Target: PTS sorbitol transporter subunit IIA, from an unclassified Lactobacillus.

Target sequence: MEFKTKITRIGSDALKAEDQMIVLFGTAVTDEIAEVSLGQEFIDPSTQKKFTIEAGDSILIGSKKYLVNYVGRMTQENMRSIGHVNLIFNTTDNHLASAVYLDGEMDPADISLGTIITYAKS

Starting antibody Fv, each chain numbered sequentially: VH: QVQLQQSGAELVKPGASVKLSCKASGYTSTFYSMNWVRQRPEQGLEWIGWIFPYNGKTQYNEKFKGKATLTTDTSSSTAYMQLSRLTSEDSAVYFCARMDYLLDEFYWGQGTLVTVSA VL: DIVMTQSPATLSVTPGDRVSLSCRASQSIEKLLHWYQQKSHESPRLLIKYASILESGIPSRFSGSGSGSDFTLSINSVEPEDVGVYYCQNIYRGPLTFGAGTKLELK

Modelled complex:
Amino acid sequence: MEFKTKITRIGSDALKAEDQMIVLFGTAVTDEIAEVSLGQEFIDPSTQKKFTIEAGDSILIGSKKYLVNYVGRMTQENMRSIGHVNLIFNTTDNHLASAVYLDGEMDPADISLGTIITYAKS
Amino acid sequence: QVQLQQSGAELVKPGASVKLSCKASGYTSTFYSMNWVRQRPEQGLEWIGWIFPYNGKTQYNEKFKGKATLTTDTSSSTAYMQLSRLTSEDSAVYFCARMDYLLDEFYWGQGTLVTVSA
Amino acid sequence: DIVMTQSPATLSVTPGDRVSLSCRASQSIEKLLHWYQQKSHESPRLLIKYASILESGIPSRFSGSGSGSDFTLSINSVEPEDVGVYYCQNIYRGPLTFGAGTKLELK
């Protein structure tokens, strides 16, 4: 089963190449994190509470594919409830509870309003 | 694991200022907000404001604008709140509370008692 | 400002009771609400984050539900150590206001 979201908001400080990290929240986000995060909305809202992800899956940002190396223990619950996940690029440090660790570098140019993120099973 | 240690109790005169501190120990990041909360004797919790060290942004409850000033020193993992023009209405326990979005962790400090007495 | 209204103000219970504490926001805050417990002379403790996610280390007898403007904290079998004041907090938009609290006490 695939899960697709659309980027609906881009905070003014959300896409810094040096961070190699993307912070995602659903349609509602707290004021303090809004400027440093992206908003995502499930294309099919009925699938949100069924969201799953595990190592070996893939994430597509637009057409660019990333392999999932590690998934933090809180990621599925946070995605199912409020659409929150941290995407961490090009590292093997896996201590973050609400994160997905991806193989490859993040490029801010690949992301704009309306970009589709696909969470795909292997 | 992060722990928050707040500065010791303060006894001050009306009109004075005080600077409270809240030091985090353990793993640190800048992707957290440090919130400050007042609790007057026998009363509930009042949100004062937050500071977000990543970009230095703050937000204040309008009730506390001009009274509270929030800052951080990221090199020492310490957040500060300065309270100015103190009156007896400001006698309270002041808590810091950290909301860390990378660690998915939320902690409260032990509180600092401020007593404003003529 | 988003006003958080908690009811009842005080709830007297017997150990083993199933109880529900209400929190209502003056406008939709979606699921952006935290629940805290404060025991006498202690700091508040986070129980439930984002309306329904149980914080690590909190007993499973606690649960949270609701979205939008109406929220409930439930304790399915009250224990004596649950005595204290329970607060909800809007975390959607500043000011990040708290409710006035519900005092849970033993009969």
């Amino acid at each position: 089963m695939e899960f697709k979201t659309k980027i609906t908001r881009i905070g003014s400080d959300a896409l810094k190449a040096e961070d190699q990290m993307i912070v995602l929240f659903g349609t509602a986000v707290t004021d303090e994190i809004a400027e440093v995060s992206l908003g995502q909305e499930f294309i099919d809202p009925s699938t949100q509470k069924k969201f799953t992800i595990e190592a070996g899956d893939s994430i597509l940002i637009g057409s660019k594919k990333y392999l999932v190396n590690y998934v933090g223990r809180m990621t599925q619950e946070n995605m199912r409830s409020i659409g929150h996940v941290n995407l961490i690029f090009n590292t093997t440090d896996n201590h973050l509870a609400s994160a997905v660790y991806l193989d490859g570098e993040m490029d801010p140019a690949d992301i704009s309003l309306g970009t589709i993120i696909t969470y795909a099973k292997s | 694991q992060v722990q928050l240690q707040q500065s010791g109790a303060e006894l001050v005169k009306p009109g004075a200022s005080v600077k409270l501190s809240c030091k985090a120990s353990g793993y640190t990041s800048t992707f957290y907000s440090m919130n400050w909360v007042r609790q007057r004797p026998e009363q509930g919790l009042e949100w004062i404001g937050w500071i977000f060290p990543y970009n230095g942004k703050t937000q204040y409850n309008e009730k506390f604008k001009g009274k509270a000033t929030l800052t951080t020193d990221t090199s020492s993992s310490t957040a500060y709140m300065q309270l100015s023009r103190l009156t007896s209405e400001d006698s309270a326990v002041y808590f810091c509370a950290r909301m860390d979005y990378l660690l998915d962790e939320f902690y409260w400090g032990q509180g600092t008692l401020v007593t404003v007495s003529a | 400002d988003i006003v958080m209204t908690q009811s009842p103000a005080t709830l007297s219970v017997t150990p083993g009771d199933r109880v529900s504490l209400s929190c209502r926001a003056s406008q939709s805050i979606e699921k952006l609400l935290h629940w805290y417990q404060q025991k006498s002379h202690e700091s508040p403790r986070l129980l439930i984050k984002y309306a329904s996610i149980l914080e690590s280390g909190i007993p499973s007898r606690f649960s949270g539900s609701g979205s939008g403007s109406d929220f409930t904290l439930s304790i399915n079998s009250v224990e004596p150590e649950d005595v204290g004041v329970y607060y909800c907090q809007n975390i959607y938009r500043g000011p990040l206001t708290f409710g006035a609290g519900t005092k849970l006490e033993l009969k």

All structures and binding outcomes here were predicted computationally, not measured.

## Candidate 1

The edits were Y to F at position H:27 and Y to W at position H:54 (H: marks the heavy chain, L: the light; target residues have no prefix). H:Y27 had touched H95, while H:Y54 had contacted K16 and V36 and hydrogen-bonded to D19.

Summary for this pair: a large predicted setback. The complex could not be modelled reliably, leaving no contacts to explain why.

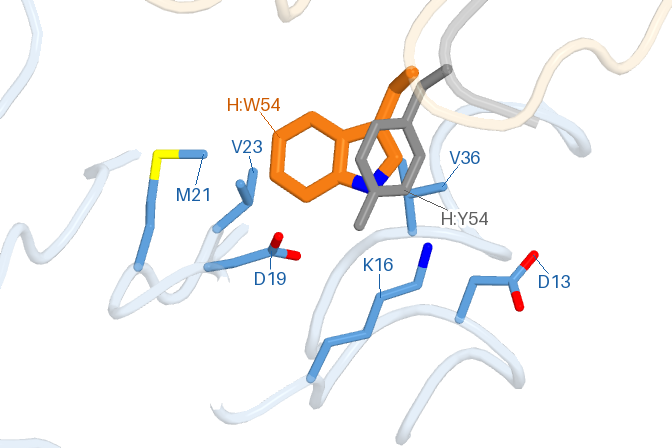
Y (gray) to W (orange) at position H:54, with target residues including K16, D19 and V36 in blue. These views use one predicted model apiece and draw its polar contacts as dashes; the description keeps to bonds found in a majority of the models.

## Candidate 2

The edits were Y to K at position H:54 and I to V at position L:29. The tyrosine had met K16, D19 and V36; the isoleucine had no consistent target contact.

This variant was predicted to bind more avidly than the starting design and became the reference. H:K54 formed a salt bridge with D19 and still touched V36, while L:I53 gained N78. Since L:V29 made no consistent contact either, charge pairing was the likelier cause, though neither edit was isolated.

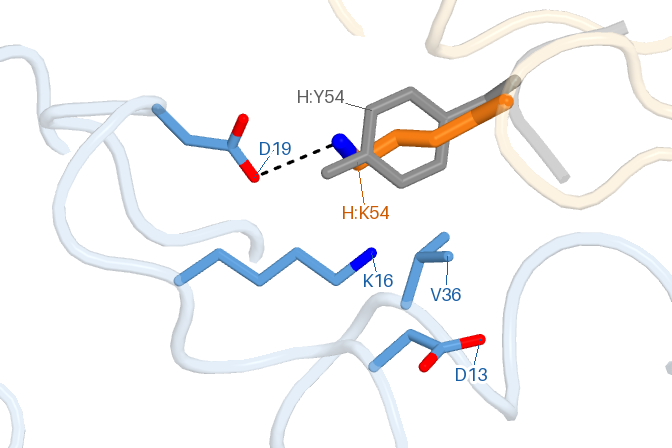
Y to K at position H:54, near D13, K16, D19 and V36.

## Candidate 3

The CDR-H3 edits were Y to D at position H:101 and L to F at position H:102. H:Y101 had packed against F25, E32 and I33, hydrogen-bonding to T30 and E32 and, through its backbone, H84 and N86. H:L102 had touched M21, N86 and target L96.

With both installed, the binder was expected to prove far inferior. The pose shifted: H:D101 bonded to H84 and N86, H:F102 moved onto V23, I33 and V36, and H:S33 lost E32. Removing the tyrosine plausibly cost an anchor, but either edit could have contributed.

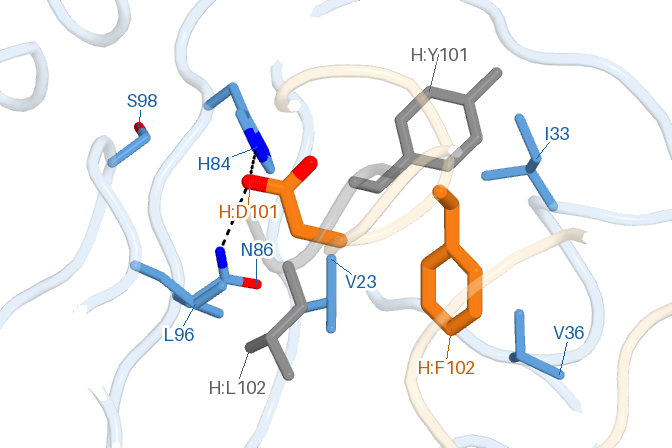
Y to D at position H:101 and L to F at position H:102, near V23, I33, V36, H84 and N86.

## Candidate 4

The edit was Y to W at position L:92, where the CDR-L3 tyrosine had rested on A28.

Note on this edit: it weakened predicted affinity. H:Y101 lost its hydrogen bond to T30 and L:R93 its bond to the V29 backbone, although L:W92 kept A28 and added a backbone-to-backbone bond with D31. The larger ring may have displaced its neighbours.

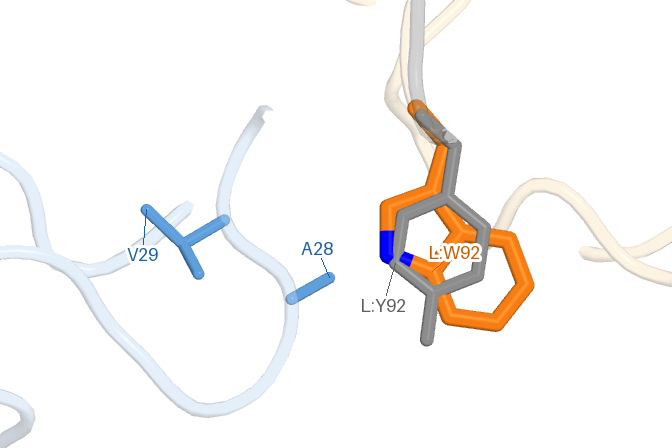
Y to W at position L:92, beside A28 and V29.

## Candidate 5

The edit was L to Y at position L:96 in CDR-L3. The leucine had only grazed E32.

In terms of modelled binding, this made the binder superior, and it became the reference. L:Y96 packed against E32 and hydrogen-bonded to it and to the D31 backbone; H:Y101 gained packing on T30. Tyrosine apparently supplied the reach and hydroxyl that this acidic patch favored.

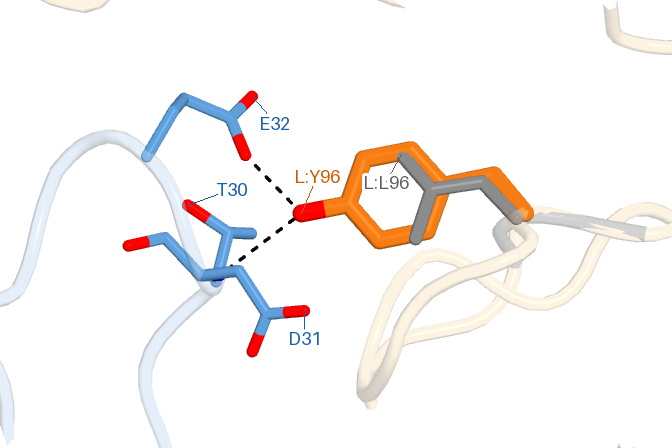
L to Y at position L:96, with T30, D31 and E32.

## Candidate 6

The edit was I to L at position L:91, whose CDR-L3 isoleucine had packed against T30.

Computed affinity turned out about unchanged, and the reference stood. L:L91 only brushed T30, suggesting that close packing here mattered little.

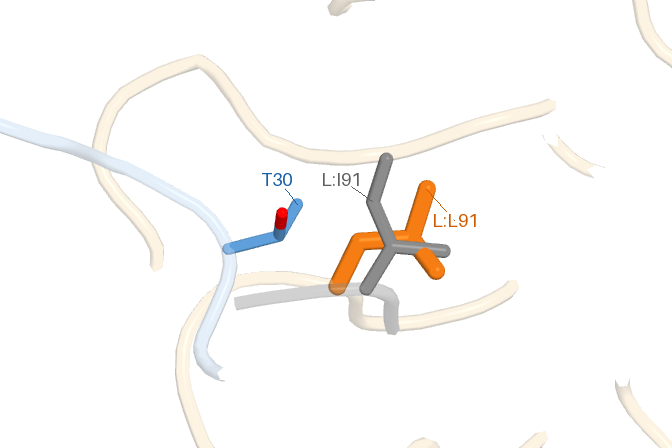
I to L at position L:91, beside T30.

## Candidate 7

The edit was F to L at position H:31 in CDR-H1. The ring had covered hydrophobic M21, V23, I33 and V36.

Summary for this edit: a predicted improvement, adopted as the reference. H:L31 retained only V23 and I33, but H:L102 gained backbone-to-backbone hydrogen bonds with A97 and S98, and H:D104 reached M74. A smaller hydrophobic side chain perhaps let CDR-H3 settle closer.

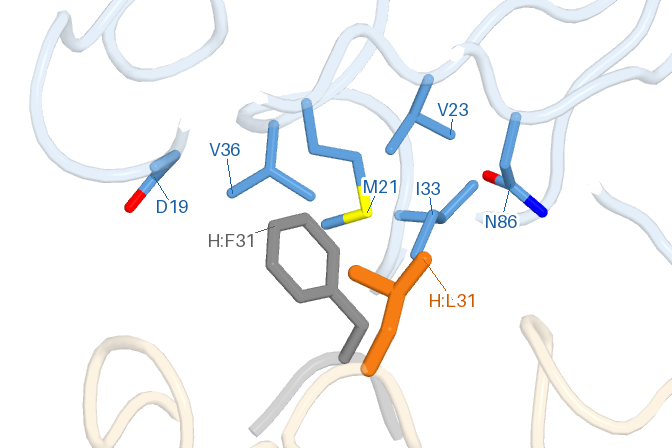
F to L at position H:31, near M21, V23, I33 and V36.

## Candidate 8

The edits were Y to T at position H:101 and I to T at position L:53. The tyrosine had lain against F25, T30, E32 and I33, and the CDR-L2 isoleucine against E77 and N78.

This variant was predicted to bind far less avidly than the reference. H:T101 packed only on F25, with a backbone bond to H84; L:T53 kept only E77; H:L31 lost V23 and I33. Threonine was probably too short to replace the ring, although the two edits were not separated.

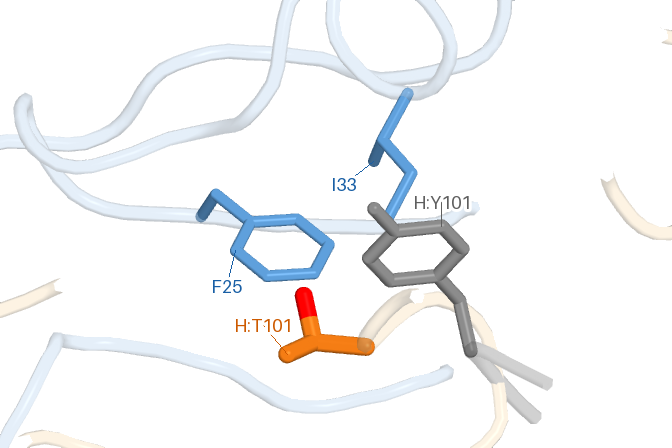
Y to T at position H:101, near F25 and I33, with the old binder overlaid on the new pose.

## Candidate 9

The edits were L to V at position H:102 and Y to N at position L:50. The leucine had touched M21, N86 and target L96, with backbone bonds to A97 and S98. The CDR-L2 tyrosine had covered I82.

With both installed, the binder was expected to prove much inferior. H:V102 kept only target L96 and the S98 bond, L:N50 scarcely reached S81 and I82, and L:I91 lost T30. Reduced hydrophobic packing at both sites was a plausible cause.

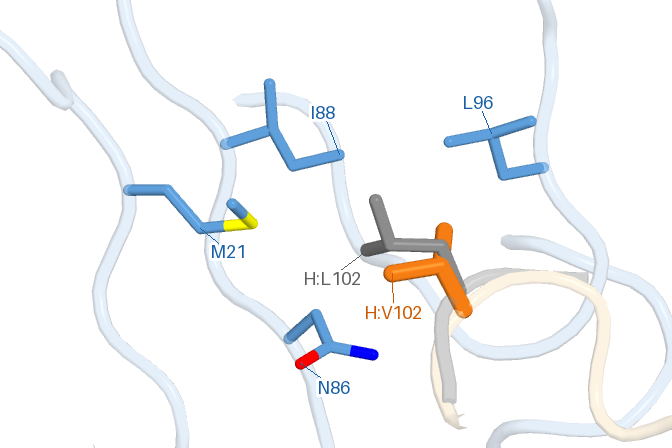
L to V at position H:102, with target M21, N86, I88 and L96.

## Candidate 10

The edit was L to V at position H:102 alone, again replacing the leucine that touched M21, N86 and target L96.

Note on this edit: it weakened predicted affinity. Both backbone bonds survived, but the M21 and N86 contacts disappeared, presumably beyond valine's reach. The milder loss suggested that the L:50 edit had also hurt candidate 9.

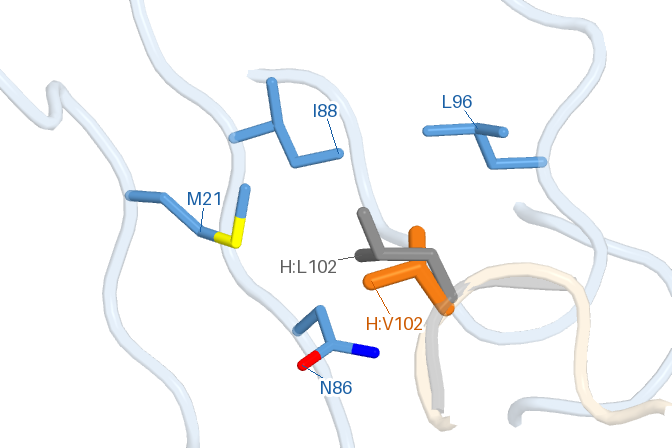
L to V at position H:102, near target M21, N86, I88 and L96.

## Candidate 11

The edit was Y to L at position L:96, restoring the starting residue. The tyrosine had bonded to E32 and the D31 backbone.

In terms of modelled binding, this made the binder far inferior to the reference. Leucine lost both bonds and merely grazed T30, while H:Y101, L:L32 and L:I91 stopped packing against T30. The tyrosine seemed to position its neighbours as well.

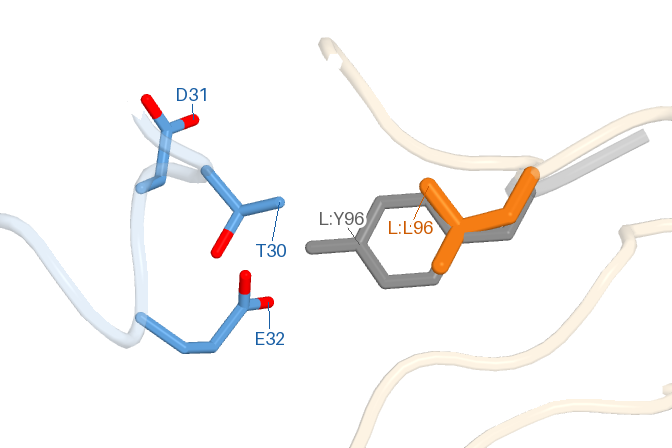
Y to L at position L:96, with T30, D31 and E32.

## Candidate 12

The edit was K to R at position H:57 in CDR-H2. Lysine had made both packing contact and a salt bridge with E35.

Computed affinity turned out essentially unchanged, so lysine stayed. Arginine lost the packing but kept the salt bridge, suggesting that either positive residue served.

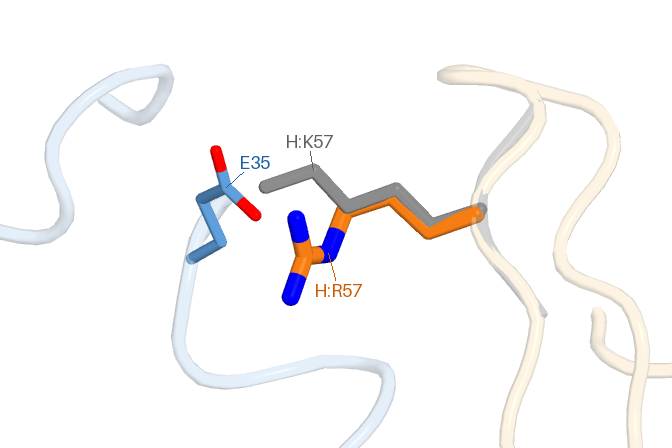
K to R at position H:57, beside E35.

## Candidate 13

The edit was Y to D at position H:101 alone. The tyrosine had contacted F25 and I33 and bonded to T30, E32 and, by its backbone, N86.

Summary for this edit: a major predicted setback. No dependable pose emerged, so the reason remained uncertain. Aspartate would remove aromatic packing and could repel E32.

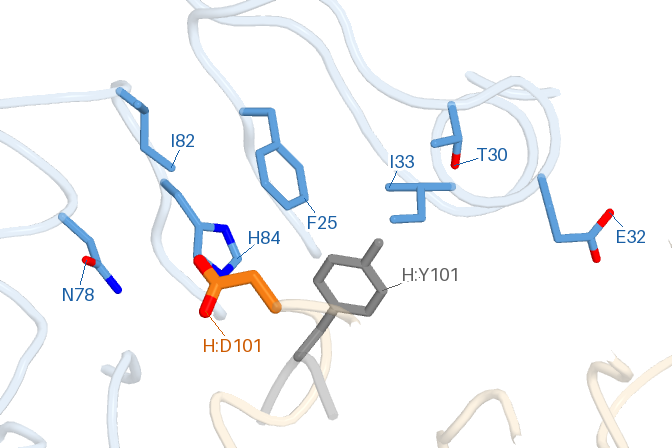
Y to D at position H:101, with target residues including F25, T30, E32 and I33.

## Candidate 14

The edit was S to Y at position H:33, where the CDR-H1 serine had touched and hydrogen-bonded to E32.

This variant was predicted to bind much less avidly than the reference. H:Y33 contacted E32 and I33 without that bond; H:L31 lost I33, and H:W50 and H:Q59 lost D31. The ring probably crowded a tight site.

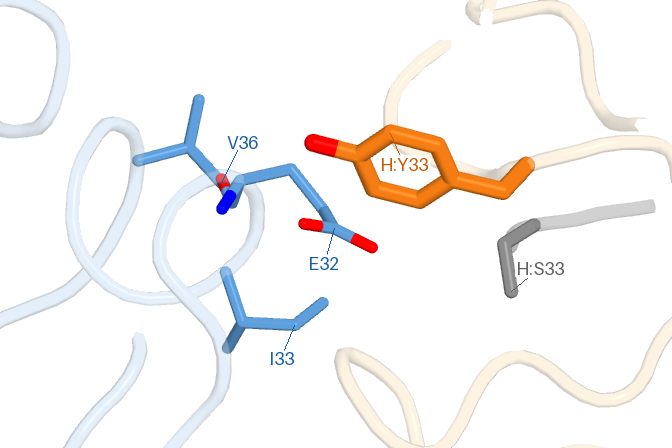
S to Y at position H:33, near E32, I33 and V36.

## Final design

Candidate 7 was best overall, predicted to bind far better than the start. It carried H:L31, H:K54, L:V29 and L:Y96.

Final sequence: VH: QVQLQQSGAELVKPGASVKLSCKASGYTSTLYSMNWVRQRPEQGLEWIGWIFPKNGKTQYNEKFKGKATLTTDTSSSTAYMQLSRLTSEDSAVYFCARMDYLLDEFYWGQGTLVTVSA VL: DIVMTQSPATLSVTPGDRVSLSCRASQSVEKLLHWYQQKSHESPRLLIKYASILESGIPSRFSGSGSGSDFTLSINSVEPEDVGVYYCQNIYRGPYTFGAGTKLELK

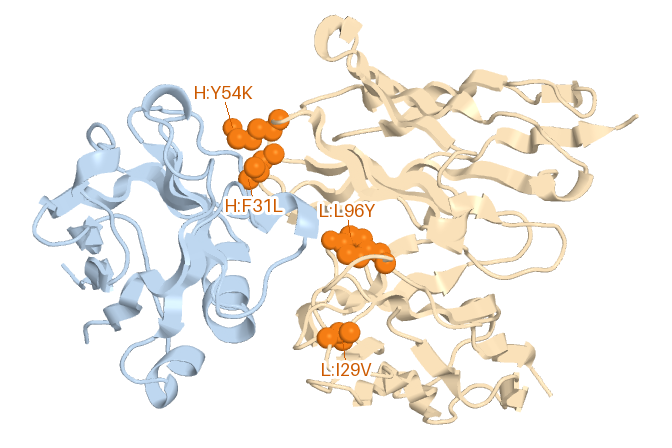
The final complex, with the target pale blue, the binder pale orange and side chains changed from the start as orange spheres.

The predictions favored surrounding the target's T30 to I33 stretch with hydrogen-bonding tyrosines at H:101 and L:96 and a small serine at H:33. They also favored leucine at H:31 and H:102 against the largely hydrophobic surface, lysine at H:54 facing D19, and probably tyrosine at L:50 over I82. Either lysine or arginine suited H:57 opposite E35. They argued against shortening H:101, H:102 or L:96, placing an acid at H:101, or adding bulk at H:33 or L:92.